Substitutions in a minibinder against a Treponema ArsR family regulator

The starting design was a helical minibinder of 73 residues, modelled with its second and third helices lying against a largely helical surface of an ArsR family transcriptional regulator from Treponema. All structures and binding outcomes described here are computed predictions, with no affinity measurements behind them.

Target sequence: MSNKIDPVKLEQAQYEFKVCVPIFIALGDTTRQKICLDLAAAGTEGINVADLSGKTILSRPAISHHLKVLKDCGIVEPIKKGTQIFYRLRLKDSLVPMKKLIDTVEEILSEENSAEEP

Starting binder sequence: SKKEKLMKKVEDFAEELKELAEEKGDEDGKKAVKVVQIILEKLKEEEGDSDEVIKILQSMFNFLFYFYLYLLQ

Co-folded model of the target and the binder:
Amino acid sequence: MSNKIDPVKLEQAQYEFKVCVPIFIALGDTTRQKICLDLAAAGTEGINVADLSGKTILSRPAISHHLKVLKDCGIVEPIKKGTQIFYRLRLKDSLVPMKKLIDTVEEILSEENSAEEP
Amino acid sequence: SKKEKLMKKVEDFAEELKELAEEKGDEDGKKAVKVVQIILEKLKEEEGDSDEVIKILQSMFNFLFYFYLYLLQ
């Protein structure tokens, strides 16, 4: 048991997963997934709520709620442009914990496979 | 079953993402897909259709979707 999986590395993966949970929850909604795709298409200039509402059947208050969820977990950011607020994807900071989780999980899986398969 | 449908959905998305990551030459994307594919094979071998397995599959899908957005940038 202890020889197959390093308990320190497993605890590290659990922590890194916990750090990423808010992102998984925010993206676990088909409406928010659609909004993220629309934001990706808008690029670095972003898009405001009025234009986003034209791409969906949702009301402006509903879209604003979804954007708040995405903003609070660090997936989107607001940009002031005069009297308007635009939104765009902001994945730069969230990518760091995501990569750490991938690296740790990959190490665990490589060790487990070596002990079991070949 | 719900597990089987979700597993296929994750598997199909992982294949799509693999092609995109290869096209972009992105090593982080390739690694993410590899990890998901290995976990899927392990889930096929394990017994149980528990709520925990469903949650893992949902997290794997959202994980892939995150990297899909990343690769689109």

Binder helix 3 supplied most of the hydrophobic contact. Its F63, Y66, F67 and Y70 covered a patch that included target F24, L27, L95, M98 and I102, while its F65, Y68 and L69 lay around target C36 and L37. Helix 2 ran beside the target helix spanning K99 to E112, contributing aliphatic side chains and salt bridges. A script chose the substitutions, and each step was built on the running best and compared with it.

The first step, E46Q, left predicted binding essentially unchanged. Binder position 46 lay in a loop, and neither glutamate nor glutamine kept up contact with the target, so the charge probably mattered little. The starting design remained the running best.

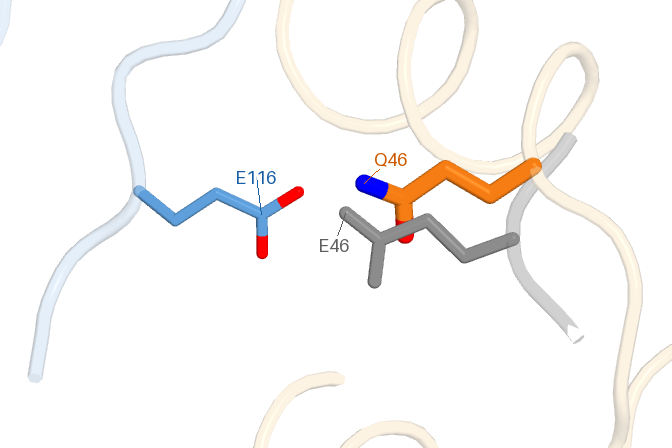
Binder substitution E46Q with target E116, showing the old side chain in gray, the new one in orange and the target residue in blue. Dashes in these pictures mark polar contacts in a single prediction; only those that persist from model to model count as bonds in the text.

D28S, in helix 2, also made no appreciable difference to predicted binding and was not kept. The aspartate had formed a salt bridge with target K99; serine still touched that lysine but could not pair with its charge. The bridge appeared dispensable, as ion pairs exposed to water often are.

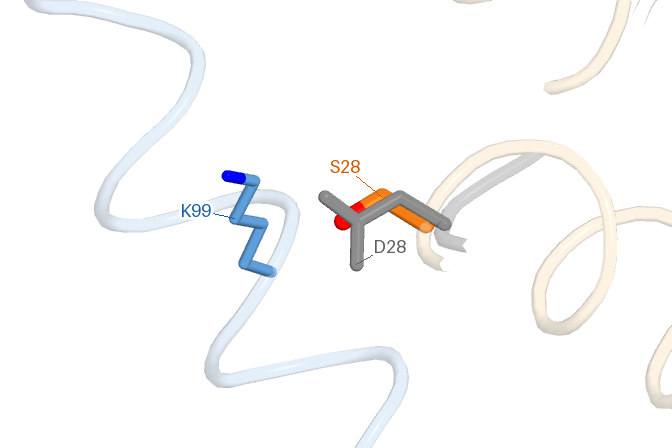
Binder D28S beside target K99.

Combining K42S, F61S, N62L and F67I gave a design predicted to bind far worse, and it was discarded. Serine at 42 gave up the lysine's packing against target L109, its salt bridge to E112 and its hydrogen bond to N113. Leucine at 62 could not hydrogen-bond to the backbone of target F24 as asparagine had, and isoleucine at 67 lost the ring's hold on target L95, M98 and I102. Binder F61 had only grazed the target. Any of these losses might have contributed.

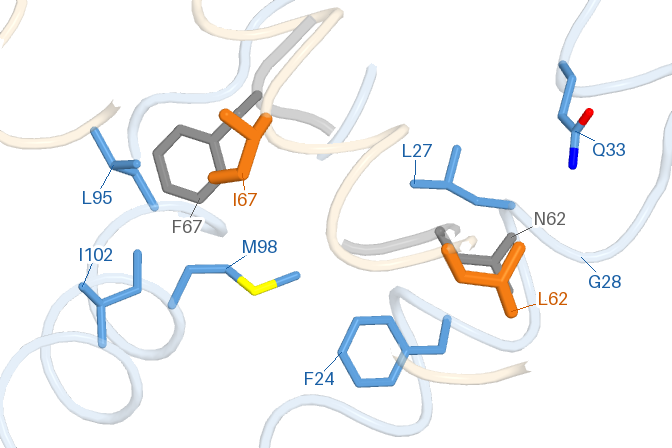
Binder N62L and F67I among target F24, L27, G28, L95, M98 and I102.

With F63T, predicted binding improved, and the variant became the running best. In helix 3, the phenylalanine had rested against target F24, M98 and I102. Threonine retained M98 and I102, and binder Y70 gained contact with target L91. The ring may have been too bulky for this spot, with a smaller side chain letting the helix settle more comfortably.

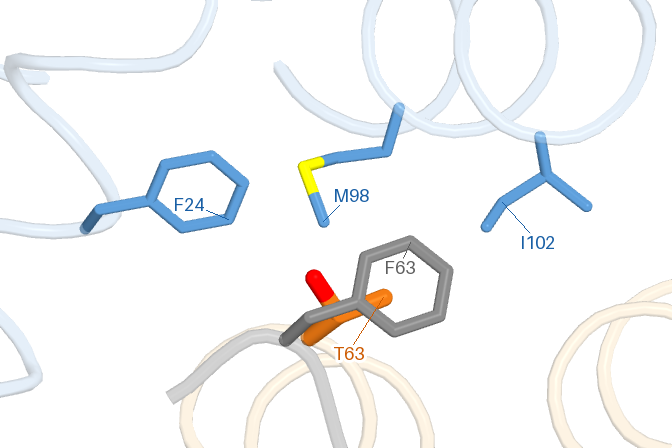
Binder F63T with target F24, M98 and I102.

F67Q made the design much less likely to bind, by the model, and was rejected. The phenylalanine had lain on target L95, M98 and I102, whereas the glutamine variant could not be placed reliably on the target. A polar amide was presumably a poor replacement for a ring covering such nonpolar side chains.

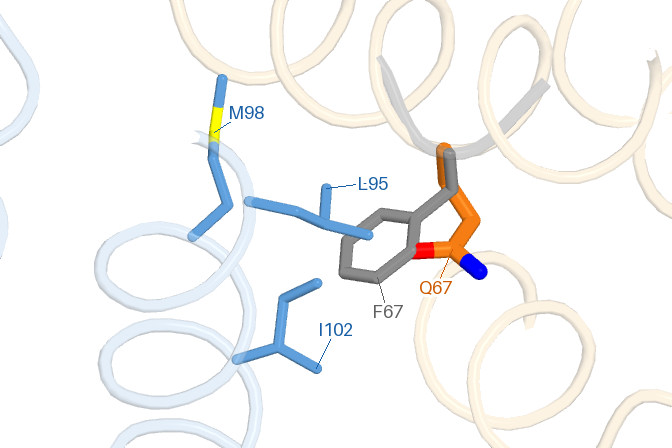
Binder F67Q with target L95, M98 and I102.

F65R was expected to reduce affinity sharply, so the running best stood. Binder F65 had nestled among target L27, Q33, C36 and L37, and with arginine there the model found no dependable binding arrangement. The likely cause was the cost of burying a charge in a mostly hydrophobic site.

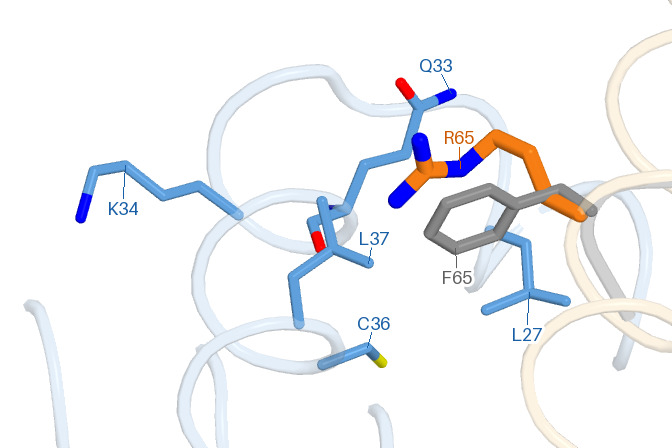
Binder F65R, laid onto the earlier design's pose, with target L27, Q33, K34, C36 and L37.

The design carrying N62E was predicted to bind better and became the running best, with T63 retained. Just before this step, the asparagine had touched target F24 and hydrogen-bonded to its backbone. Glutamate lost that bond but lay across target F24, L27 and G28, and binder Q73 picked up target L91. No salt bridge appeared, suggesting that the longer side chain's reach mattered more than its charge.

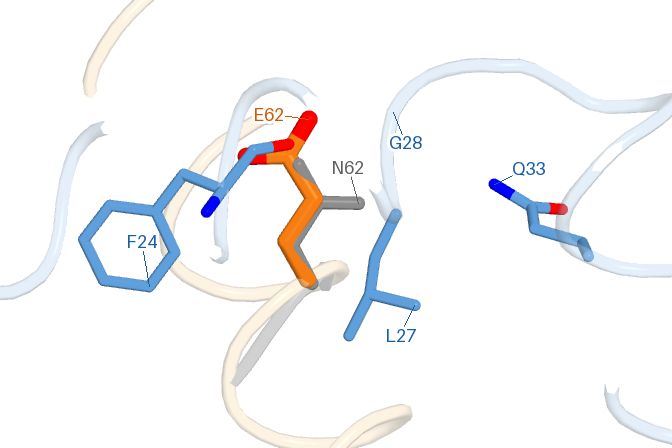
Binder N62E with target F24, L27, G28 and Q33.

When A32I, V35L, E62R and Y70K were introduced together, predicted binding was greatly reduced, and none was kept. In helix 2, A32 had met target I102 and V35 had met V105 and E106, where larger side chains may have caused crowding. In helix 3, positive charges replaced the glutamate beside target F24 and the tyrosine on target L91 and L95. The modelled complex was too uncertain to show which change was responsible.

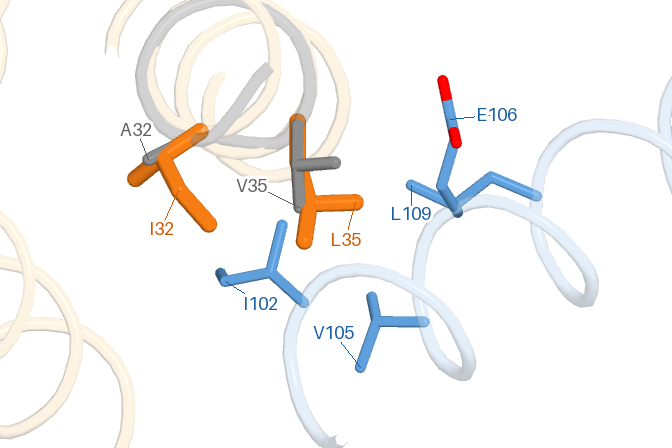
Binder V35L and A32I, overlaid on the earlier design's pose, with target I102, V105, E106 and L109.

The next step combined K31A, K42Q, F67M and Y70N, and the result was far less likely to bind, by the model. The binder lysines had formed salt bridges, K31 with target D103 and E106, and K42 with E112. The aromatic rings had between them covered target L91, L95, M98 and I102. With charge pairing and aromatic surface removed at once, no convincing placement remained, and the variant was set aside without a single cause emerging.

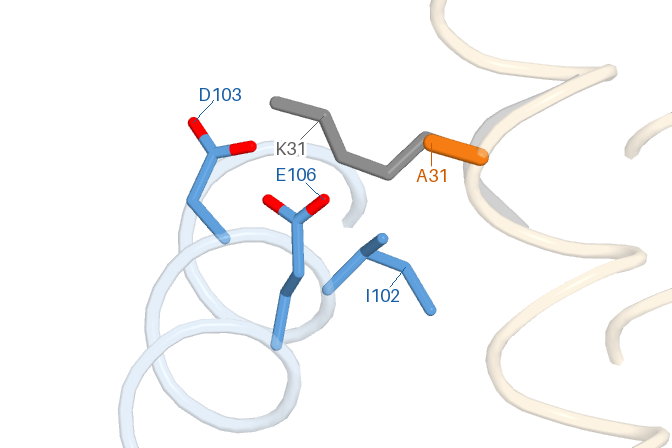
Binder K31A, laid onto the earlier design's pose, with target I102, D103 and E106.

L69R was predicted to bind much worse and was dropped. The leucine, late in helix 3, had contacted target C36 and L89; the arginine variant had no well-defined position on the target. As at binder position 65, a long, charged side chain seemed ill suited to nonpolar partners.

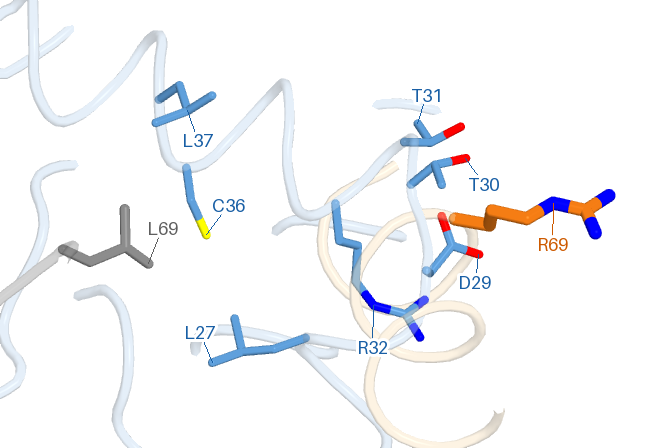
Binder L69R, superimposed on the earlier design's pose, with target L27, D29, T30, T31, R32, C36 and L37.

Y70P reduced predicted binding and was not carried forward. The tyrosine had touched target L91 and L95, but proline kept only L91. Nearby, binder Y66 lost its hydrogen bonds to the backbone of those same residues, and binder Y68 left target L37, although some new packing appeared at binder positions 66, 67 and 69. Proline lacks the backbone amide hydrogen that a helix uses, so it may have distorted the end of helix 3.

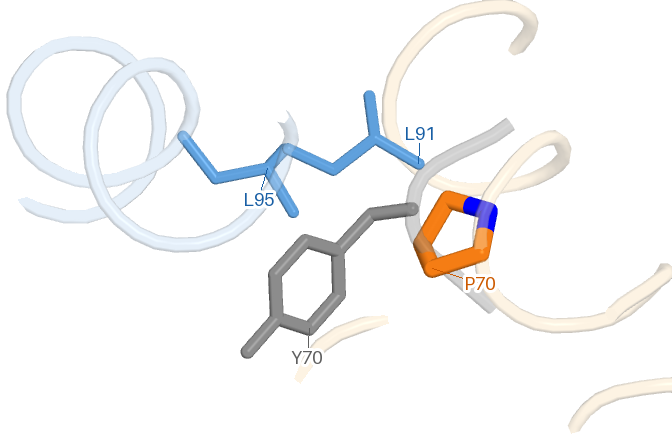
Binder Y70P with target L91 and L95.

On its own, K31V was expected to reduce affinity severely, and the running best was retained. The lysine had lain against target I102 and E106 while pairing with the charges of D103 and E106. With valine, the binder could no longer be positioned with confidence. A short, uncharged side chain cannot make those bridges, and valine also favors helices less, so either effect may have played a part.

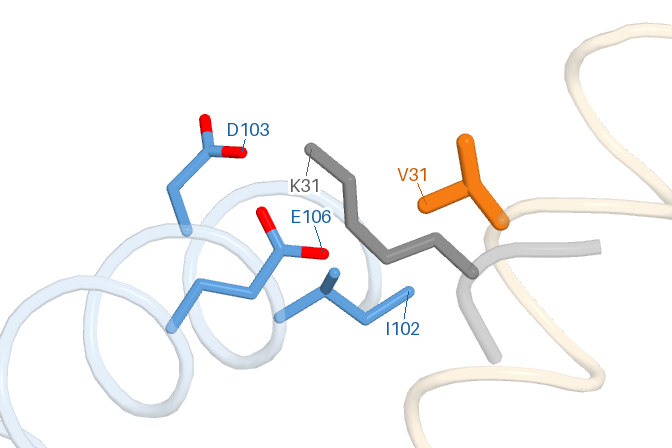
Binder K31V with target I102, D103 and E106.

Predicted binding was about the same after T63L, and threonine stayed. Leucine kept target M98 and I102 and regained F24, while binder Y66 lost a hydrogen bond to the backbone of target S94 and binder Q73 lost target L91. Since leucine touched F24 at no evident cost, that contact alone was unlikely to have been the drawback of phenylalanine; the size or rigidity of the ring was a better candidate.

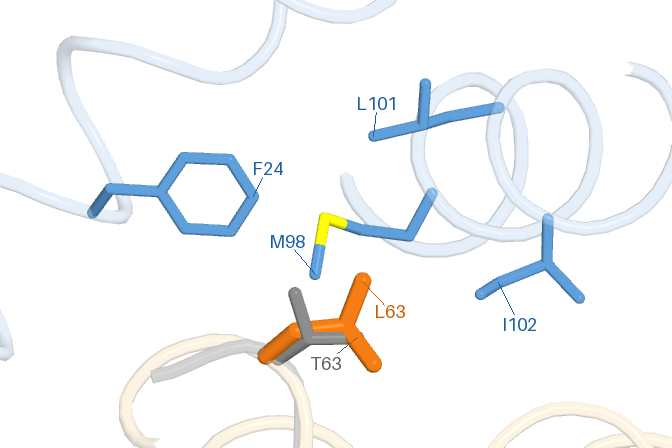
Binder T63L with target F24, M98, L101 and I102.

S59R, F61Y, Y66L and Y70S, all in helix 3, were together expected to enhance affinity, and they joined E62 and T63 in the running best. Arginine at 59 met target F17 and F24, as serine had, and position 61 still only brushed target Q33. Leucine at 66 kept target L27, S94, L95 and M98 but gave up I23, L91 and the tyrosine's hydrogen bonds. Serine at 70 kept only target L95. Elsewhere, binder F67 gained target K99 and binder Q73 left target L91. These contacts, mostly losses, did not explain the improvement, and this step alone could not assign it to any one substitution.

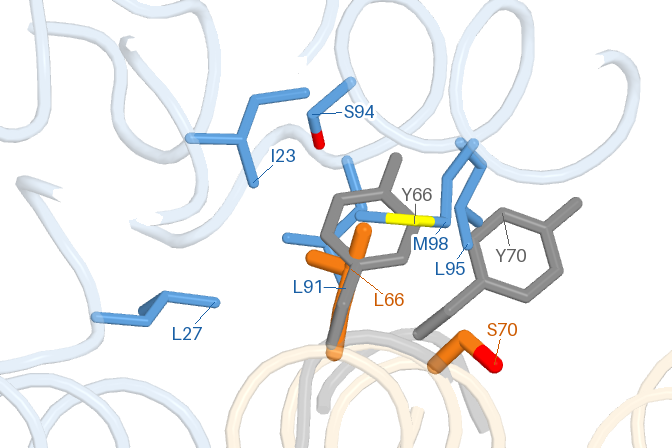
Binder Y66L and Y70S with target I23, L27, L91, S94, L95 and M98.

A variant with D28I, R59Q, F65M and L66Q was predicted to bind far worse and was abandoned. It removed the salt bridge to target K99, the arginine on target F17 and F24, and the ring beside target C36 and L37, and it replaced the leucine on target L27, L95 and M98 with an amide. No trustworthy complex resulted. Because the K99 bridge had earlier seemed dispensable, the changes at 65 and 66 were the more plausible causes, though neither was tested alone.

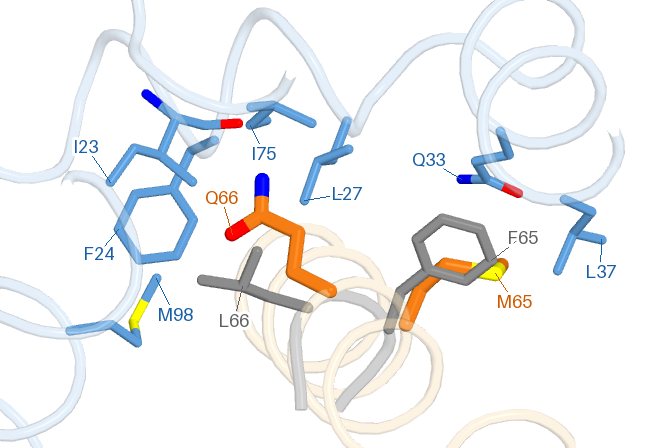
Binder L66Q and F65M, laid onto the earlier design's pose, with target I23, F24, L27, Q33, L37, I75 and M98.

E62Y left the design about as likely to bind, by the model, and glutamate was retained. Tyrosine covered the same target residues, F24, L27 and G28, although binder F67 lost contact with target I102. That a neutral ring served about as well supported the inference that position 62 contributed through packing and did not need a negative charge.

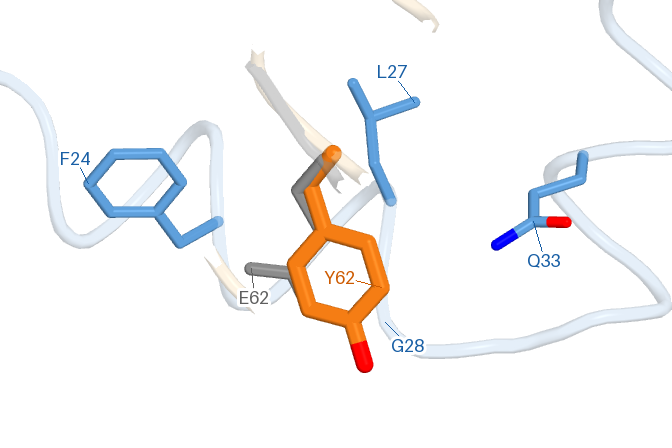
Binder E62Y with target F24, L27, G28 and Q33.

Together, K31R, K34R, R59S and T63F reduced predicted binding, and the running best did not change. Arginine at 31 kept the salt bridge to target D103, and both new arginines paired with target E106. However, binder V35 lost target I102 and E106, and binder K42 lost target L109. Serine at 59 kept the same partners, while phenylalanine at 63 again reached target F24. A penalty from that ring would agree with the earlier F63T result, but it was not isolated here. The added salt bridges were evidently not enough to offset the cost.

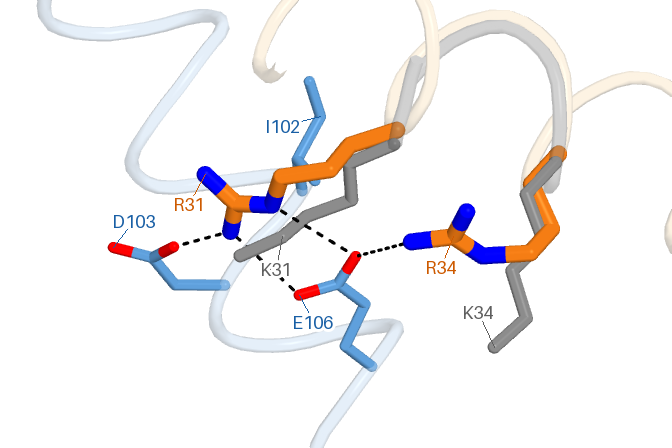
Binder K31R and K34R with target I102, D103 and E106.

The reversion L66Y was predicted to bind worse, so leucine stayed. Tyrosine recovered packing against target I23 and L91 and hydrogen bonds to S94 and the L95 backbone, and binder L69 and Q73 also reached target L91. Only the contact between binder T63 and target M98 was lost. This single substitution showed that the model preferred leucine in this background, despite the tyrosine's richer contacts. Crowding by the ring or the cost of burying its hydroxyl might have been responsible.

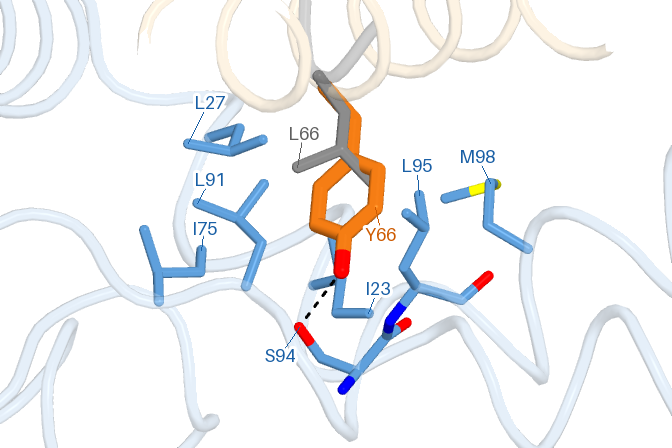
Binder L66Y with target I23, L27, I75, L91, S94, L95 and M98.

The best design overall therefore carried S59R, F61Y, N62E, F63T, Y66L and Y70S. It was predicted to bind far better than the starting design, and its interface was modelled with confidence.

Final binder sequence: SKKEKLMKKVEDFAEELKELAEEKGDEDGKKAVKVVQIILEKLKEEEGDSDEVIKILQRMYETLFLFYLSLLQ

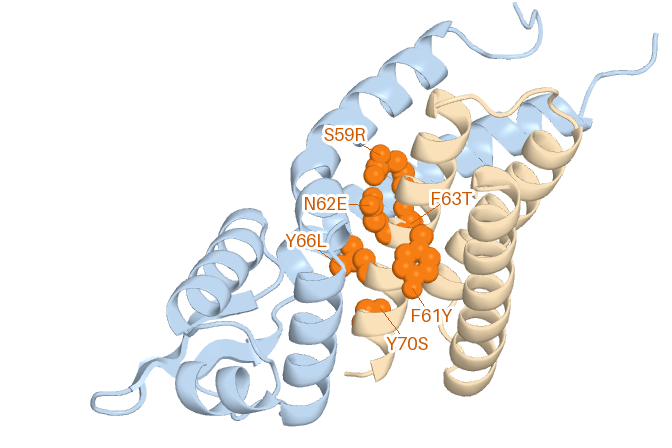
The whole final complex, with the target in pale blue, the binder in pale orange and the side chains that differ from the start as orange spheres.

For this target, the predictions favored a hydrophobic face on binder helix 3, supported by charge pairing from helix 2. That face comprised F65 against target L27, C36 and L37, L66 against L27, L95 and M98, F67 against L95, M98 and I102, and L69 against C36 and L89. On helix 2, the model favored keeping K31 beside target D103 and E106, whereas the salt bridge from binder D28 was optional. Fit appeared to matter more than sheer contact: threonine or leucine was preferred to phenylalanine at binder position 63, leucine to tyrosine at 66, and glutamate or tyrosine, reaching across target F24, L27 and G28, to asparagine at 62. The predictions argued against arginine at binder positions 65 and 69, glutamine at 67, valine at 31 and proline at 70.